Side-chain substitutions in a minibinder against a Saccharopolyspora erythraea protein

The binder covers a largely hydrophobic surface of a DNA polymerase related protein from Saccharopolyspora erythraea, made up of an exposed β-strand edge and the helices and loops on either side. The sequence shown may be a single domain of that protein.

Target: MRPEIVVCLGATAAQALMGSDFRISKERGVLLDFPEIAGVEPRPASLLATTHPSAVVRAPDRREAYRGLLSDLEVVAAALGS

Starting binder, 82 residues: NSPAEEANRQAQREAAAILDEILEKRLGGSPEERERAMPRVVFLAVSDEAPEERKEGRREVAIELLREGIRRWQERARALSQ

Modelled complex:
């Protein structure tokens, strides 16, 4: 038994796992293969990056930022089944 | 115990609550189906306060937080599936 999806909340978490070149604005909301990382067992199947909820609260347009987070989590929900 | 750690745990709780609500709508409000779906996801949040030269430390912190999240996830998943 293993986690299927790791959801990274914010660029810091995503870059820590995927590399400093990871661009959350380009890669958010997309299920990616989880990278092989020493000491992480069982290996998760997928990774999805999205905004940190605290960034939503601080956003100039909070409603738009929240919709983005919601949209990304809808992708996760769809992957978990119907 | 630090403010950054509590903020990250709060972010995980908020994201999980949103996902649970999405799953409730998709799964017709079935608590059993949501309980089977939610253990398939681990949320990861990492503090954004680290300076640039702490990039290696951020990866180590992210991996440790992920391993802890997988441990808790495994405990909950076993309890629910038994």
């Amino acid at each position: 038994m293993r986690p299927e999806i790791v959801v990274c909340l914010g660029a810091t978490a995503a870059q820590a796992l995927m590399g400093s070149d990871f661009r959350i604005s380009k890669e958010r909301g997309v299920l990616l293969d989880f990278p092989e990382i020493a000491g992480v067992e069982p290996r998760p199947a997928s990774l999805l990056a999205t905004t940190h909820p605290s960034a939503v609260v601080r956003a100039p347009d909070r409603r738009e930022a929240y919709r983005g987070l919601l949209s990304d989590l809808e992708v996760v929900a769809a992957a978990l089944g119907s | 115990n630090s403010p950054a750690e509590e903020a990250n745990r709060q972010a995980q709780r908020e994201a999980a609550a949103i996902l649970d609500e999405i799953l409730e709508k998709r799964l017709g409000g079935s608590p059993e189906e949501r309980e089977r779906a939610m253990p398939r996801v681990v949320f990861l949040a990492v503090s954004d306060e680290a300076p640039e030269e702490r990039k290696e430390g951020r990866r180590e912190v992210a991996i440790e937080l992920l391993r802890e999240g997988i441990r808790r996830w495994q405990e909950r998943a076993r309890a629910l599936s038994q």

All structures and effects described here are computed predictions of the interface, not measurements.

At the start, the binder's strand pairs with the target strand running from I5 to L9. Its first helix lies along the target helix bearing L73 and A77, while its last helix crosses target F34, I37 and V40. Each variant is compared with the baseline, the best design so far. Below, target residues are always marked as such, and all others belong to the binder.

1. With A11L, R26H and R40W, the binder is predicted to bind more weakly. W40, just before the strand, keeps the backbone pairing but loses arginine's salt bridge to target E4 and hydrogen bond to the backbone of target L80. In the first helix, L11 moves from target H52 and P53 to target S54, V57 and R58, and the loop residue H26 leaves target A77 and A78. Either the lost polar bonds or the rearranged packing could be responsible.

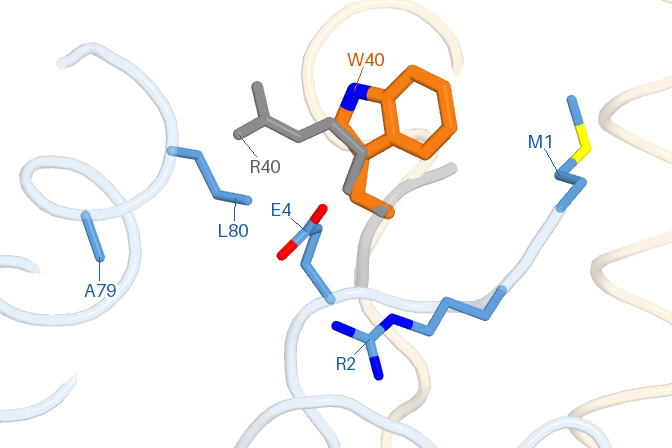
R40W near target M1, E4 and L80, with the old side chain gray, the new one orange and target residues blue, as in all close-ups. Dashes in these pictures mark polar contacts in a single prediction; some don't hold up in repeat predictions, and the text doesn't count them.

2. Q12E, L27P and I70L together are expected to help. L70, in the last helix, rests against target P3 as isoleucine did, E12 still only grazes target L9, and position 27 stays off the target. The contacts do not explain the gain, though leucine generally suits a helix better and proline can stiffen a loop. This variant becomes the baseline.

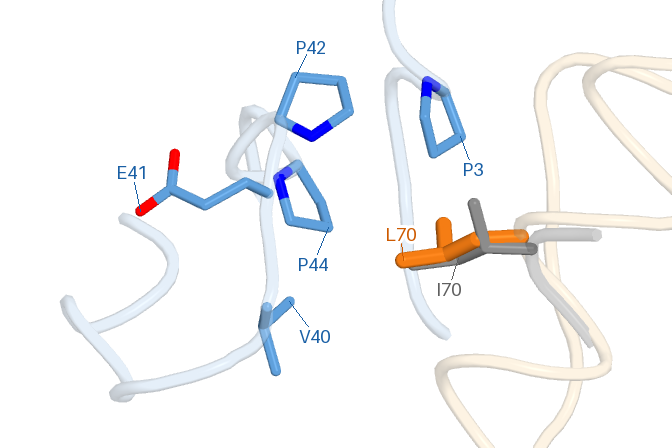
I70L with target P3, V40, P42 and P44.

3. The combination of I22V, L23I and L44F is predicted to be tolerated, leaving the baseline in place. The shorter V22 keeps target E74 but loses target L70 and L73, while I23 still meets target A77. On the strand, F44 preserves both the backbone hydrogen bonds and leucine's contacts with target A13 and L17, so a ring appears to fit here.

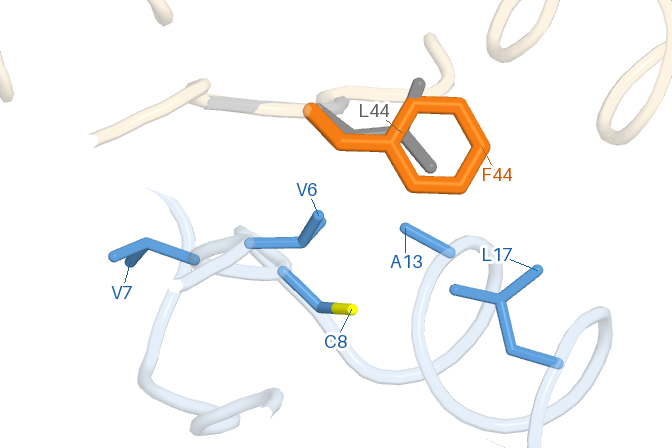
L44F among target V6, V7, A13 and L17.

4. The modelled interface deteriorates sharply with L19K, R40Q and L44M. L19 lay against target V76 and A77, whereas lysine only brushes target L73, plausibly because its charge is ill suited to this nonpolar patch. Q40 gives up the salt bridge to target E4. M44 retains leucine's partners, so the contacts point more toward the other substitutions.

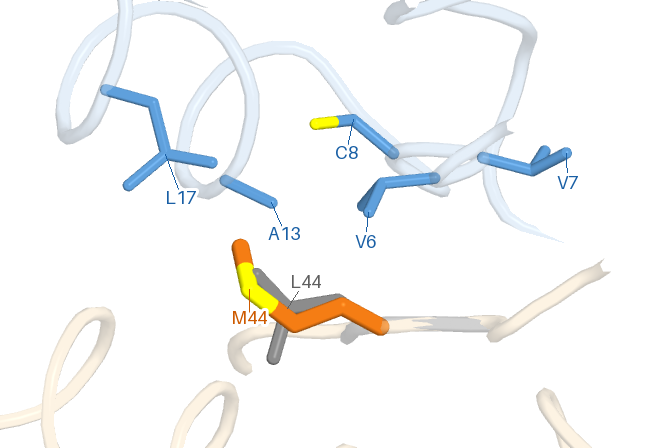
L44M with target V7, C8, A13 and L17.

5. F43K with L44A is predicted to be very damaging. The strand's backbone bonds at position 44 survive, but alanine cannot reach target A13 and L17, and lysine loses most of the contact that phenylalanine made with target V7 and L9. Strand pairing alone seems insufficient without hydrophobic side chains covering the surface on either side.

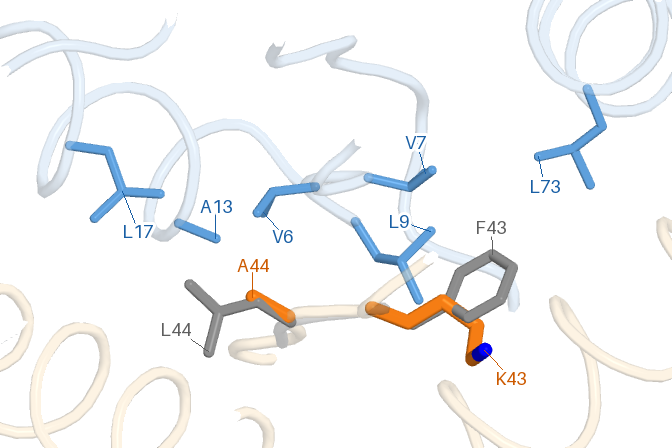
F43K and L44A beside target V7, L9, A13 and L17.

6. R67K and W73H, both in the last helix, leave predicted binding about the same, and neither is kept. K67 sits a little more closely against target G39, while H73 loses tryptophan's contacts with target M1, R2 and P3. That large ring apparently contributes less than its size suggests, perhaps because a chain end is a mobile partner.

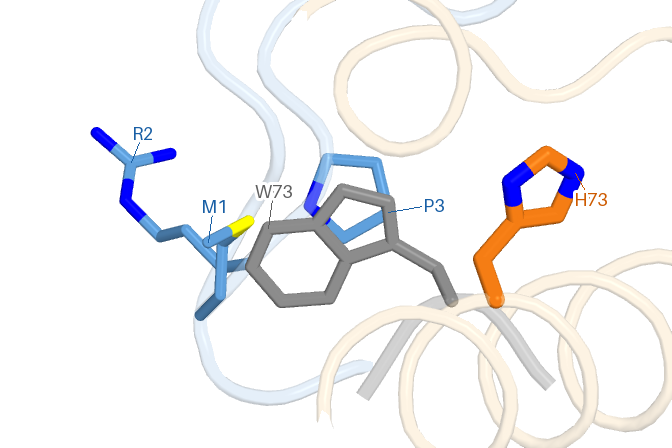
W73H near target M1, R2 and P3.

7. A37S, L66R and R67Q are predicted to be tolerated, with no gain over the baseline. S37 loosens its contact with target L80, R66 abandons the hydrophobic cluster of target V6, F34 and V40, and Q67 is clear of the target. The binder also shifts position, and V41 gains contact with target V76. Such compensation may mask a cost, so L66 is not shown to be dispensable.

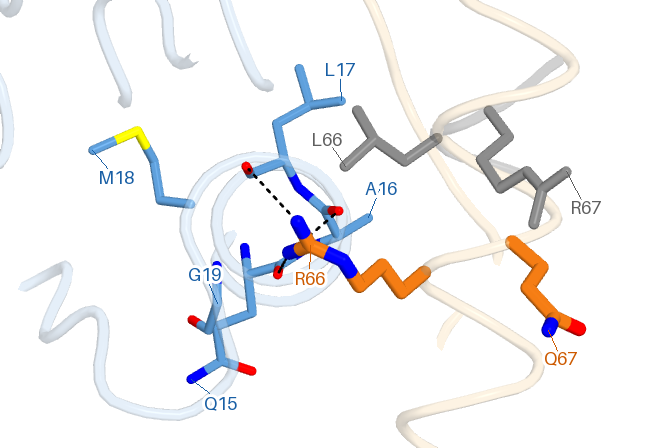
L66R and R67Q near target A16, L17 and M18, with the old binder superimposed on the new pose.

8. E12F, L19M and L44I are expected to hurt considerably. F12 gains nothing at target L9, and M19 keeps leucine's partners while adding target L73. The clearest loss is at I44, which touches target V6 instead of target A13 and L17. Branching next to the backbone may keep isoleucine from filling the space that leucine occupies.

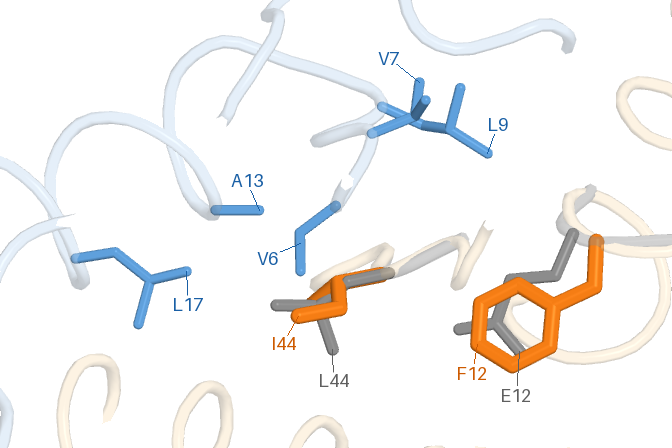
L44I and E12F with target V6, L9, A13 and L17.

9. The variant carrying A11L and A62L is predicted to bind more weakly. L11 meets target H52 and P53, just as alanine did. L62, in the last helix, presses against target A13, A16 and L17, which alanine at most grazed, but L44 loses target A13 and L17. The added bulk may simply displace a useful contact.

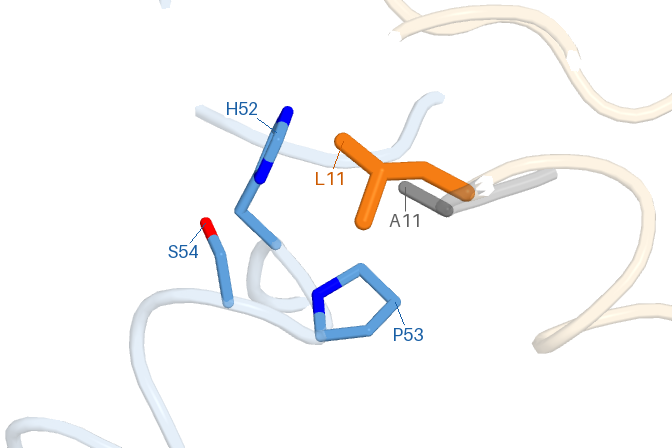
A11L beside target H52, P53 and S54.

10. The modelled interface deteriorates with R26L, R40N and V41Y. Tyrosine extends valine's contact with target L80 to target I5, V7 and V76, and L26 moves toward target L73 and E74. However, N40 cannot form the salt bridge to target E4, and A11 loses target H52 and P53. Broader contact in one place can come with losses in another.

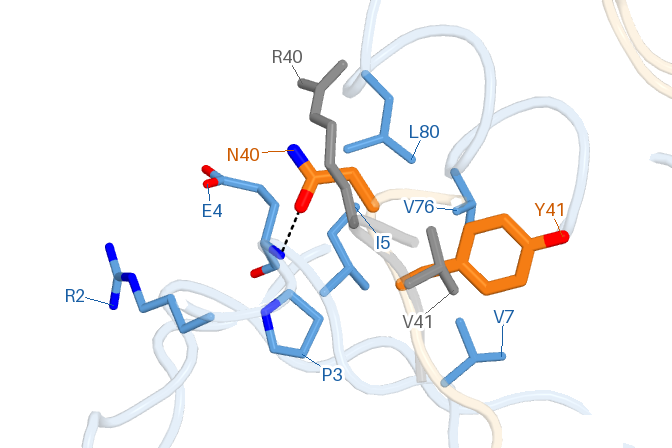
R40N and V41Y with target E4, I5, V7, V76 and L80.

11. L23Y and A45V are predicted to bind much more weakly as a pair. Y23 still meets target A77, and V45, at the end of the strand, still meets target L9, while R26 loses target A78. The contacts say little about so large a drop. Both side chains grow without gaining partners, so crowding is a possibility.

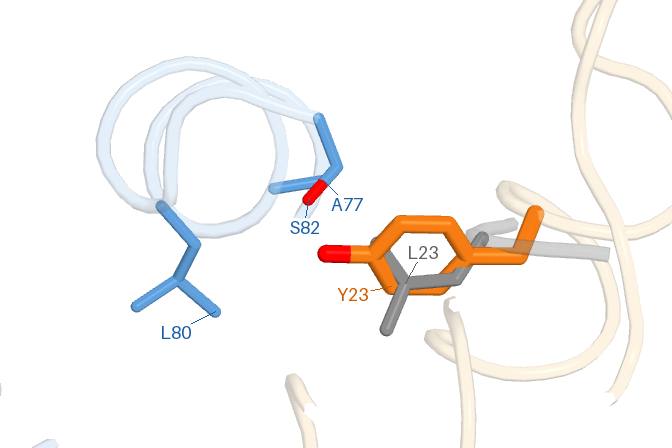
L23Y near target A77, L80 and S82.

12. A11G, R26L and A45V are expected to hurt badly. Glycine loses alanine's contacts with target H52 and P53 and may destabilize the first helix. L26 again turns toward target L73 and E74, V45 adds target H52, and I18 loses target L73. Both variants containing A45V fare very poorly, which casts suspicion on it without isolating it.

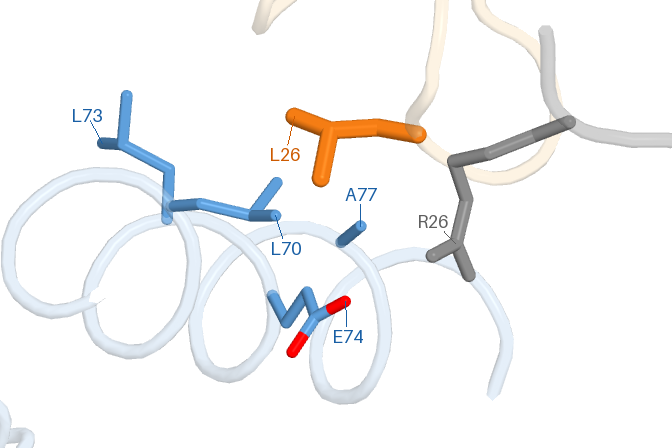
R26L with target L70, L73, E74 and A77, with the old binder superimposed on the new pose.

13. L19N with R26K is predicted to be damaging. Asparagine only skims the patch around target V76 and A77 that leucine covered, and K26 drifts from target A77 and A78 toward the target's C-terminus. As with lysine at position 19, a polar group seems a poor match for this nonpolar helix face.

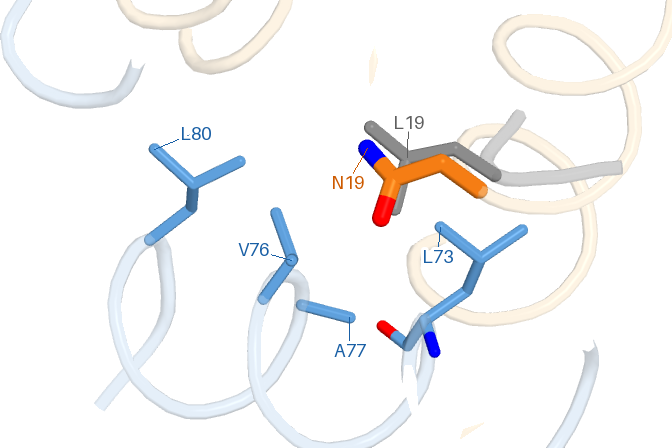
L19N facing target L73, V76, A77 and L80.

14. E14K, D48E and L70Q make little predicted difference and are not carried forward. Positions 14 and 48 remain marginal neighbors of target P53 and T12, respectively. Q70 trades leucine's contact with target P3 for a hydrogen bond to the backbone of target P42, suggesting that this loop can accept a polar partner.

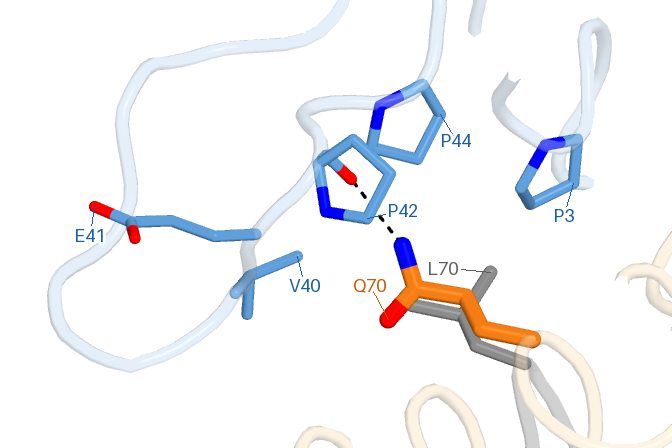
L70Q with target P3, E41, P42 and P44.

15. With W73L and Q74R, the binder is predicted to bind more tightly. L73 rests against target E4 in place of tryptophan's contacts with the target's N-terminus. Where glutamine only grazed target P42, R74 lies against it, forms a salt bridge with target E4 and donates hydrogen bonds to the backbone of target E41 and P42. This network is the likeliest source of the gain, although the substitutions are not tested separately. Both enter the baseline.

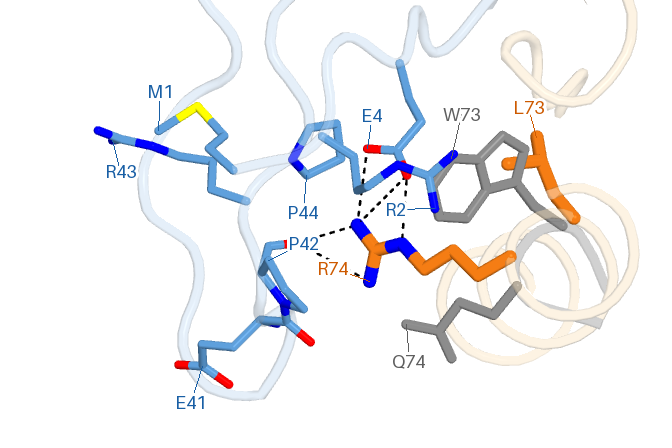
Q74R and W73L with target R2, E4, E41 and P42.

16. A15T, L44F and I63Q are expected to hurt. T15 adds target L73 to alanine's contact with target L9, while F43 loses target L9. F44 keeps leucine's partners and adds target C8. Q63 stays against target I37 and bonds to the backbone of target A16, but R59 loses its bond to target L17. Since L44F appeared in a neutral variant earlier, the new polar side chains may be the greater problem.

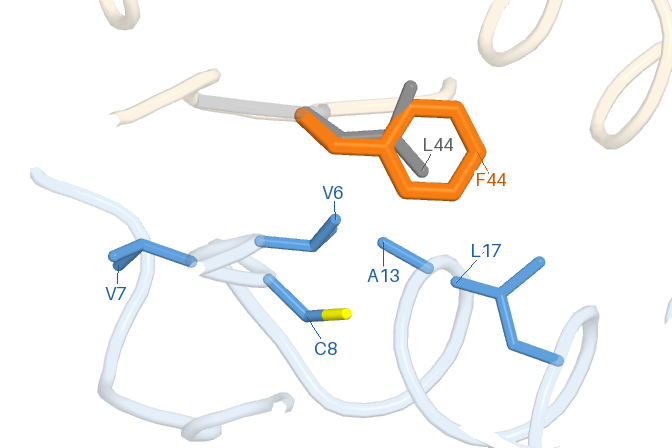
L44F with target V7, C8, A13 and L17.

17. The modelled interface deteriorates markedly with R58H, I63L and L70I, all in the last helix. H58 moves closer to target T12, L63 keeps target I37, and I70 switches from target P44 to target P3. Elsewhere, L23 and A37 lose target L80, while R40 regains a salt bridge with target E4. These mixed changes do not account well for the size of the loss, though it is consistent with leucine suiting position 70 better than isoleucine.

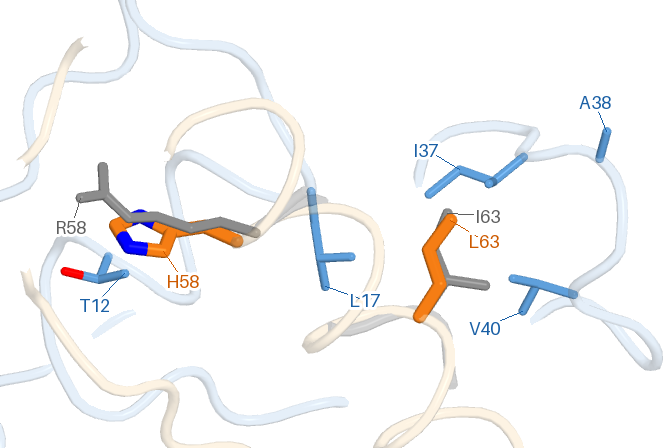
I63L and R58H near target T12, L17, I37 and V40.

18. L19F, F43Y and R59H are predicted to weaken binding. F19 adds target L80 to leucine's contacts, but L23 and R40 lose their hold on that residue. Y43 keeps target V7 and loses target L9. The shorter H59 bonds to the backbone of target A16 but no longer to that of target L17. R36 also approaches target R2, bringing like charges together.

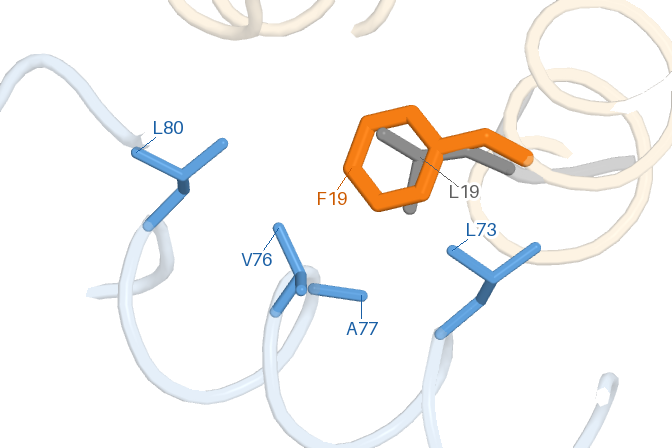
L19F against target L73, V76, A77 and L80.

19. A50V, P51V and R67A are predicted to be advantageous. Positions 50 and 51, in the short third helix, make no lasting contact with the target before or after. A67 gives up arginine's hydrogen bond to the backbone of target G39, while R74 settles more closely against target E4. The contacts offer little explanation, and the benefit may come indirectly through the binder's own conformation. All three substitutions are kept.

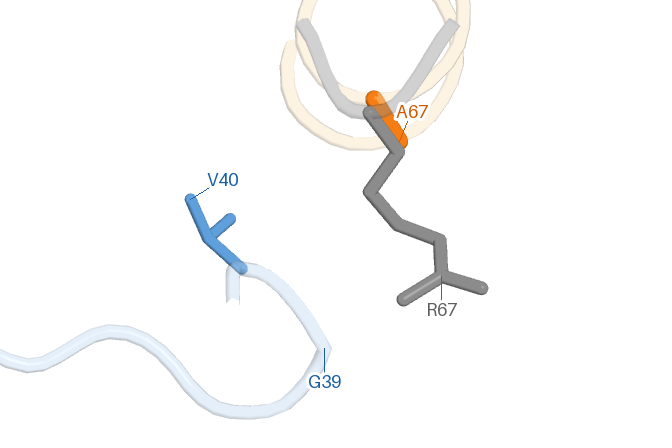
R67A near target G39 and V40.

This last variant is the best overall. It carries Q12E, L27P, A50V, P51V, R67A, I70L, W73L and Q74R, has a confidently modelled interface, and is predicted to bind much more tightly than the starting design.

Final binder: NSPAEEANRQAEREAAAILDEILEKRPGGSPEERERAMPRVVFLAVSDEVVEERKEGRREVAIELLAEGLRRLRERARALSQ

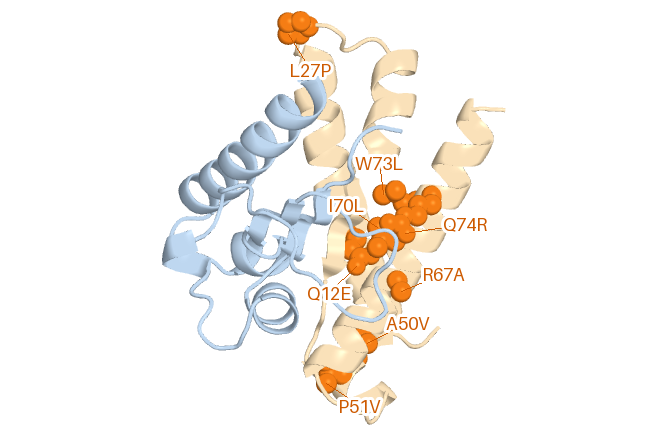
The final complex, with the target pale blue, the binder pale orange and the side chains that differ from the start as orange spheres.

The predictions favor a binder that pairs its strand with target I5, V7 and L9 and covers the neighboring surface with well-fitted hydrophobic side chains. F43 lies over target V7 and L9, and L44 reaches target A13 and L17, where phenylalanine can also fit. I18, L19, I22 and L23 cover the target helix from Y66 to L80, with leucine the preferred residue at position 19. Alanine looks safest at positions 11, 15, 45 and 62.

Around this core, the models favor arginines that reach the target's backbone or an acidic side chain: R40 to target P3 and L80, R59 to target A16 and L17, and R74 to target E4, E41 and P42. The last helix does well with I63 and L70, and appears to need neither a large ring at position 73 nor a long side chain at position 67.

The predictions argue against polar residues at positions 19 and 43, short or β-branched ones at 44, extra bulk at 45 and 62, and replacing R26 or R40. Because every variant combines substitutions, these preferences are inferences from groups of changes.